# Editing an antibody Fv against a YCII-related domain-containing protein

The target was a YCII-related domain-containing protein from Actinomycetes.

Target sequence: MKHFVVTLEFTGTSMDQEVSAAQAAFAHRLYNKGALVLAGPFGDGEGGMAVLRCDSLEQAEKLYRDSPVIRSGHATFKVREWKVLLGEI

Starting Fv, with the heavy and light chains each numbered sequentially: VH: QVQLQQSGPDVVRPGVSVKISCKGSGYTLNNGPFHWVKQSHAKSLEWIGVIIARFNKIKYNQKFKGKAAITVDKSSSTAYLELARLTSEDSAIYYCASESDDDDSEYWGQGTSVTVSS VL: DIVLTQSPATLSVTPGDSVSLSCRASQTISVGLHWYQQKSHESPRLLIKYANQLDSGIPSRFSGSGSGTDFTLSINSVETEDFGMYFCQQLFFRQYTFGAGTKLELK

All structures and binding effects here were computed, and none was measured.

## Light Y50->K

The light Y50->K mutant was predicted to bind far worse than the starting design, the first running best. In CDR-L2, the tyrosine had rested against A25, H28 and R29 of a target helix and hydrogen-bonded to the R29 backbone. The mutant could not be docked reliably, so its contacts were unknown. Plausibly, lysine lacked the ring's broad surface and was repelled by the arginine.

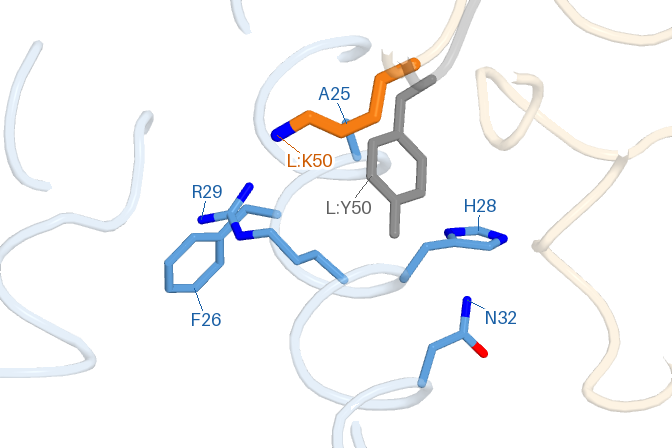
Light Y50->K, with the mutant laid onto the earlier design's pose, showing the old side chain in gray, the new in orange, and target A25, F26, H28, R29 and N32 in blue. Here and below, any dashes link polar atoms that lie close in one sampled model; some don't hold up in repeat predictions, and the text doesn't count them.

## Light Y50->N

Predicted binding strength for light Y50->N was far lower than for the running best, again without a trustworthy pose. Asparagine is neutral, so charge could not explain both losses. The likelier common cause was removal of the ring that lay along the target helix.

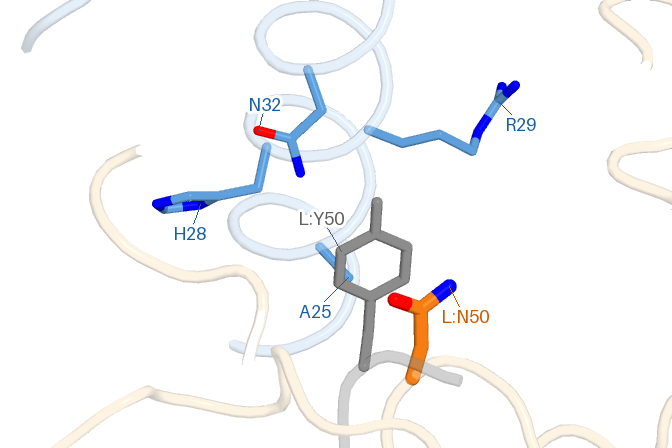
Light Y50->N beside target A25, H28, R29 and N32.

## Light F93->L and light R94->M

With light F93->L and R94->M, modelled association was favored over the running best. Both CDR-L3 positions had leaned on target Y31, and both still did. Light M94 also touched target N32 and hydrogen-bonded to it through the binder's backbone. Flexible nonpolar side chains may have settled well around the tyrosine, but neither edit could be credited alone. Both were carried forward.

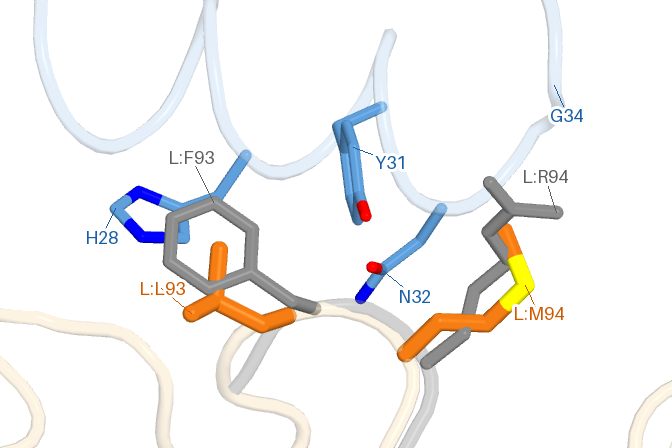
Light R94->M and F93->L with target H28, Y31, N32 and G34.

## Heavy E99->G

The computed outcome of heavy E99->G was essentially no change in engagement. This CDR-H3 glutamate had only grazed target K33, and glycine made no lasting contact. Although an acid near a lysine can be useful, this one apparently contributed little. The running best stood.

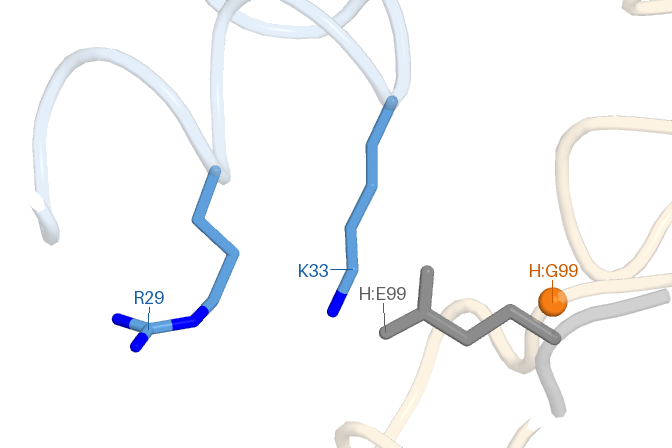
Heavy E99->G near target R29 and K33.

## Heavy P33->G and light L93->S

As a result of heavy P33->G and light L93->S, predicted affinity was lost. The CDR-H1 proline had packed against target K33 and the leucine against target Y31, and neither smaller replacement held its contact. Heavy I52 also left target K33, while light M94 lost its packing and backbone bond with target N32.

New hydrogen bonds to target N32 from light Y50 and Y96 evidently did not compensate. Lost nonpolar packing was a likely cause, though the edits could not be separated. Neither was kept.

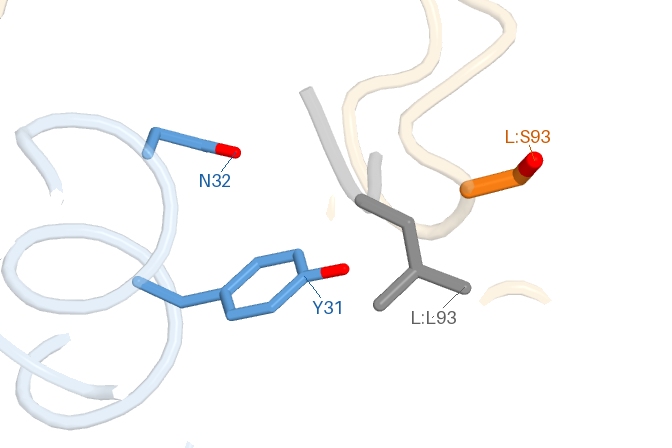
Light L93->S beside target Y31 and N32.

## Heavy F55->L and light Y50->N

Introducing heavy F55->L and light Y50->N gave looser predicted binding. The CDR-H2 phenylalanine had covered target M1, G34, A35 and R53, mostly loop residues, while the tyrosine lay on target A25 and R29. No dependable pose emerged with both rings gone. Since light Y50->N had already hurt alone, the leucine's effect remained unclear. Both edits were dropped.

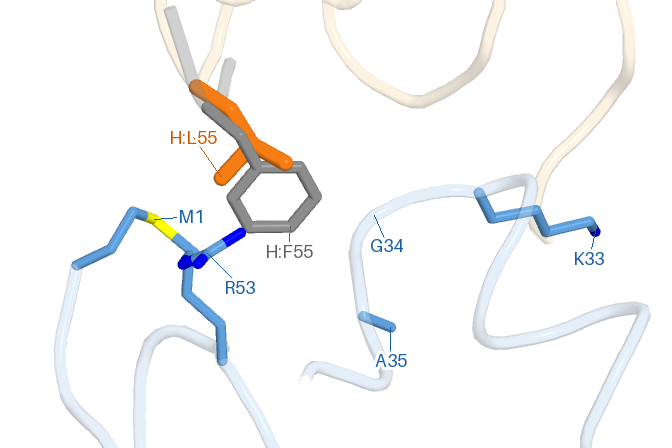
Heavy F55->L among target M1, K33, G34, A35 and R53.

## Heavy P33->I and heavy D101->E

The mutant with heavy P33->I and D101->E was predicted to bind about as well as the running best. Isoleucine packed against target K33 as proline had, suggesting that either could meet the lysine's hydrocarbon stem. In CDR-H3, the aspartate had only brushed that lysine, and glutamate made no persistent contact. The pair was not adopted.

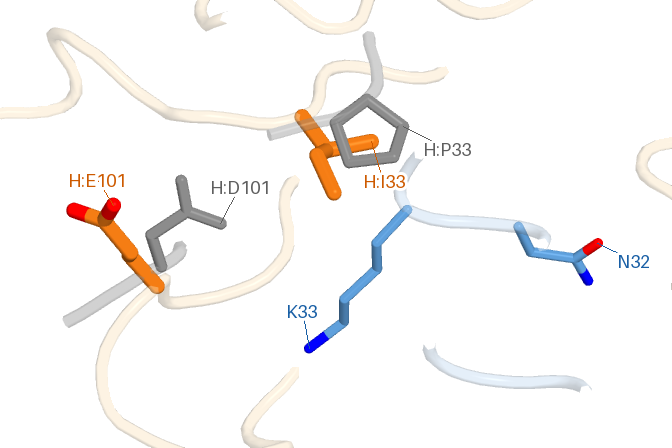
Heavy P33->I and D101->E with target N32 and K33.

## Heavy E99->P

Computed binding strength for heavy E99->P was roughly level with the running best. The faint contact with target K33 disappeared, as did the packing of heavy I52 on that residue. With glycine and proline both tolerated, position 99 seemed to ask for little. The glutamate stayed.

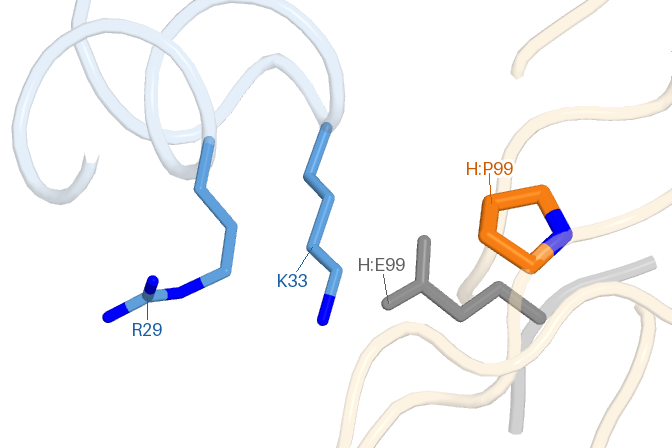
Heavy E99->P near target R29 and K33.

## Light F92->S

For the binder carrying light F92->S, predicted association was on par with the running best. The CDR-L3 phenylalanine had packed against target H28, which serine scarcely reached. Meanwhile, heavy D101 gained a salt bridge to target K33. Either that offset the lost packing or the ring had mattered little. The edit was set aside.

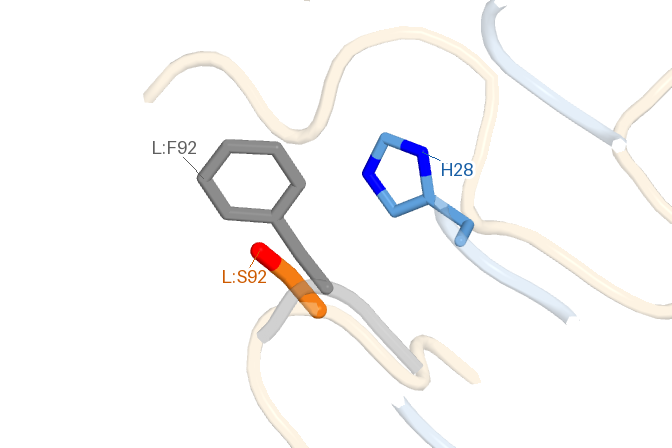
Light F92->S beside target H28.

## Heavy F55->H and light L91->S

The modelled outcome of heavy F55->H and light L91->S was an improvement. Histidine gave up phenylalanine's contacts with target M1 and A35 but stayed against G34 and R53, hydrogen-bonding to the G34 backbone and to R53. In CDR-L3, serine kept leucine's backbone bond to target N32 and added a hydrogen bond from its hydroxyl. Light Y50 also regained its bond to the target R29 backbone.

Both edits put polar groups beside polar partners, which may explain the gain, although their shares were unknown. This mutant became the running best.

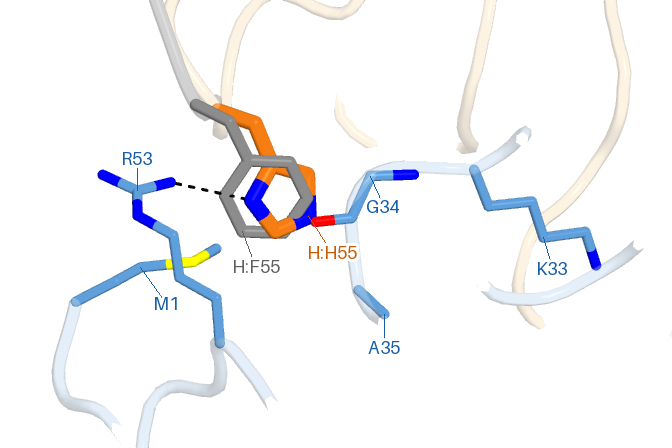
Heavy F55->H among target M1, K33, G34, A35 and R53.

## Heavy D101->L

With heavy D101->L, affinity was predicted to fall. Leucine skimmed target K33 just as aspartate had. Elsewhere, heavy D104 gained packing on target R29, and heavy H55 lost its hydrogen bond to target R53. The local contacts did not explain the result, though removing an acid near a basic patch may have weakened longer-range attraction. The aspartate was retained.

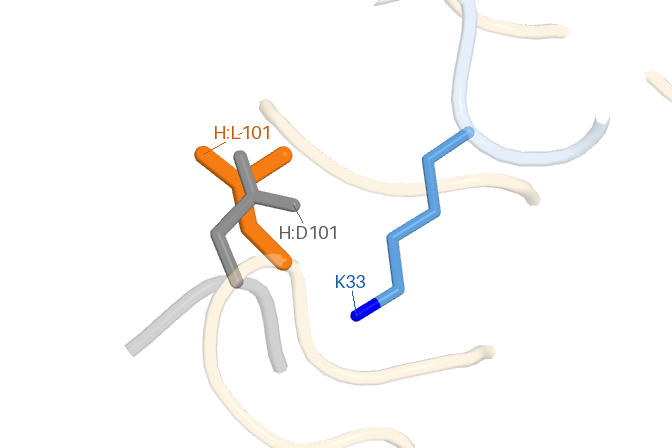
Heavy D101->L near target K33.

## Heavy K57->I

Introducing heavy K57->I gave tighter predicted binding. This CDR-H2 lysine had no stable target contact in the running best, but in the starting design it had sat near the like-charged target R53. Isoleucine lightly touched target G34 and R53, and light S30 came to rest on target H28.

Relief of charge repulsion was a plausible explanation. Heavy H55 again lost its bond to target R53, so that bond appeared dispensable. The edit was carried forward.

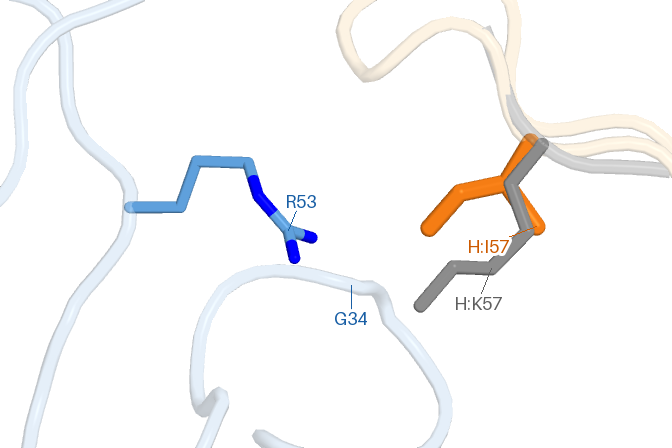
Heavy K57->I beside target G34 and R53.

## Light Y50->K and light F92->Y

The mutant with light Y50->K and F92->Y was predicted to bind far worse than the running best. Lysine gave up the tyrosine's packing on target A25, H28 and R29 and its backbone bond to R29, and placed a positive charge near that arginine. Light S30 and V31 lost their contacts with target H28 and A24, respectively.

Light Y92 packed on target H28 as phenylalanine had. Together with the earlier result for light Y50->K alone, this pointed to the lysine as the main cause. Neither edit was kept.

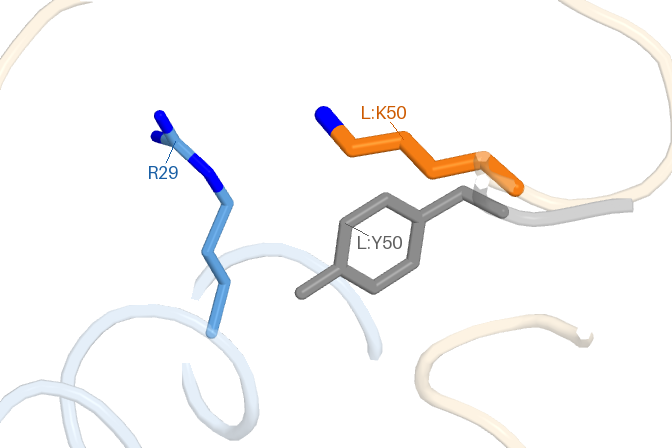
Light Y50->K near target R29, with the old binder laid onto the new pose.

## Light M94->R

Predicted binding strength for light M94->R, which restored the starting residue, was about level with the running best. Arginine kept methionine's packing on target Y31 and N32 and the backbone bond to N32. It added a hydrogen bond to the target Y31 backbone, while light S30 slipped off target H28. Either long side chain therefore seemed adequate here, which cautioned against crediting methionine for the earlier gain. Light M94 stayed.

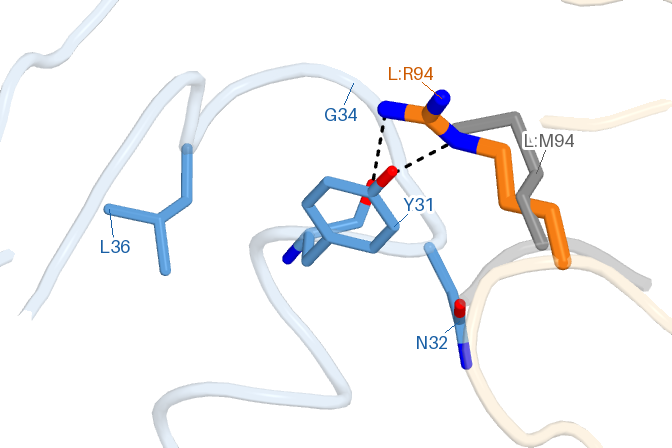
Light M94->R with target Y31, N32, G34 and L36.

## Light S30->D

For the binder carrying light S30->D, computed association was favored over the running best. The CDR-L1 serine had simply rested against target H28, whereas aspartate kept that contact and added a hydrogen bond. A carboxylate is a good acceptor for a histidine NH, which likely accounted for the gain. The edit was kept.

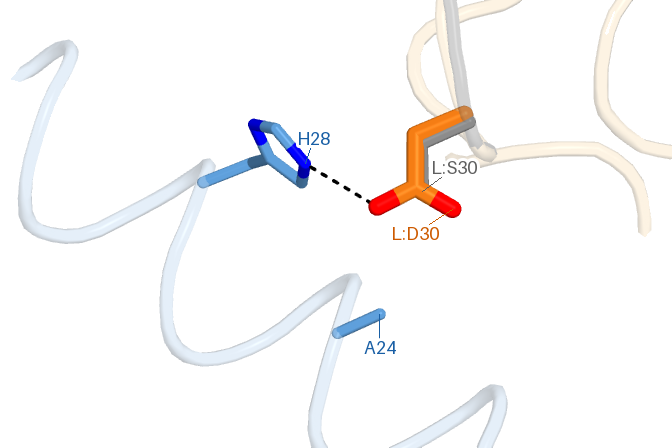
Light S30->D beside target A24 and H28.

## The resulting design

That mutant was the overall best, with a confidently modelled interface and far better predicted binding than the start. It carried heavy F55->H and K57->I, plus light S30->D, L91->S, F93->L and R94->M.

Final sequences: VH: QVQLQQSGPDVVRPGVSVKISCKGSGYTLNNGPFHWVKQSHAKSLEWIGVIIARHNIIKYNQKFKGKAAITVDKSSSTAYLELARLTSEDSAIYYCASESDDDDSEYWGQGTSVTVSS VL: DIVLTQSPATLSVTPGDSVSLSCRASQTIDVGLHWYQQKSHESPRLLIKYANQLDSGIPSRFSGSGSGTDFTLSINSVETEDFGMYFCQQSFLMQYTFGAGTKLELK

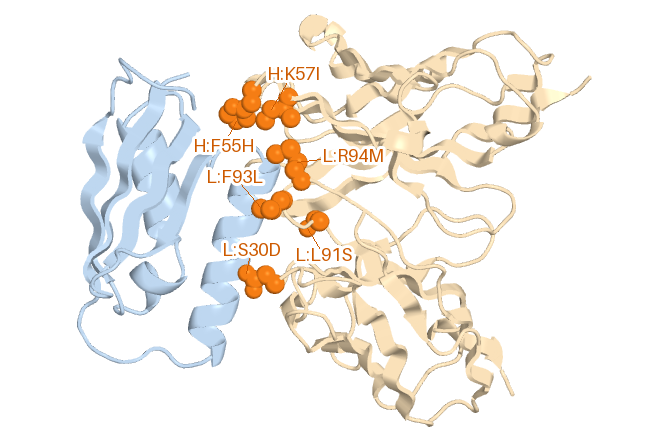
The whole final complex, with the target pale blue, the binder pale orange, and side chains that differ from the start as orange spheres.

## What this target wants from a binder

The predictions favored a binder that covered the target helix from A24 to K33. Light Y50, lying across target A25, H28 and R29, was the clearest requirement, with light V31 on target A24 and A25. Target H28 favored a hydrogen-bond acceptor at light 30, while the ring at light 92 appeared optional. Around target Y31 and N32, the favored combination was a small hydroxyl at light 91, leucine at light 93 and a long side chain at light 94.

On the heavy chain, the best model paired D104 with target R29 and K33, and R54 with target D55, although neither position was varied. Target K33 accepted proline or isoleucine at heavy 33, and aspartate was preferred to leucine at heavy 101, whereas heavy 99 was permissive. Near target G34 and R53, the predictions favored a polar ring at heavy 55 and an uncharged residue at heavy 57.

They disfavored replacing the light Y50 ring, placing lysine near target R29 or R53, and shrinking heavy 33 and light 93 together.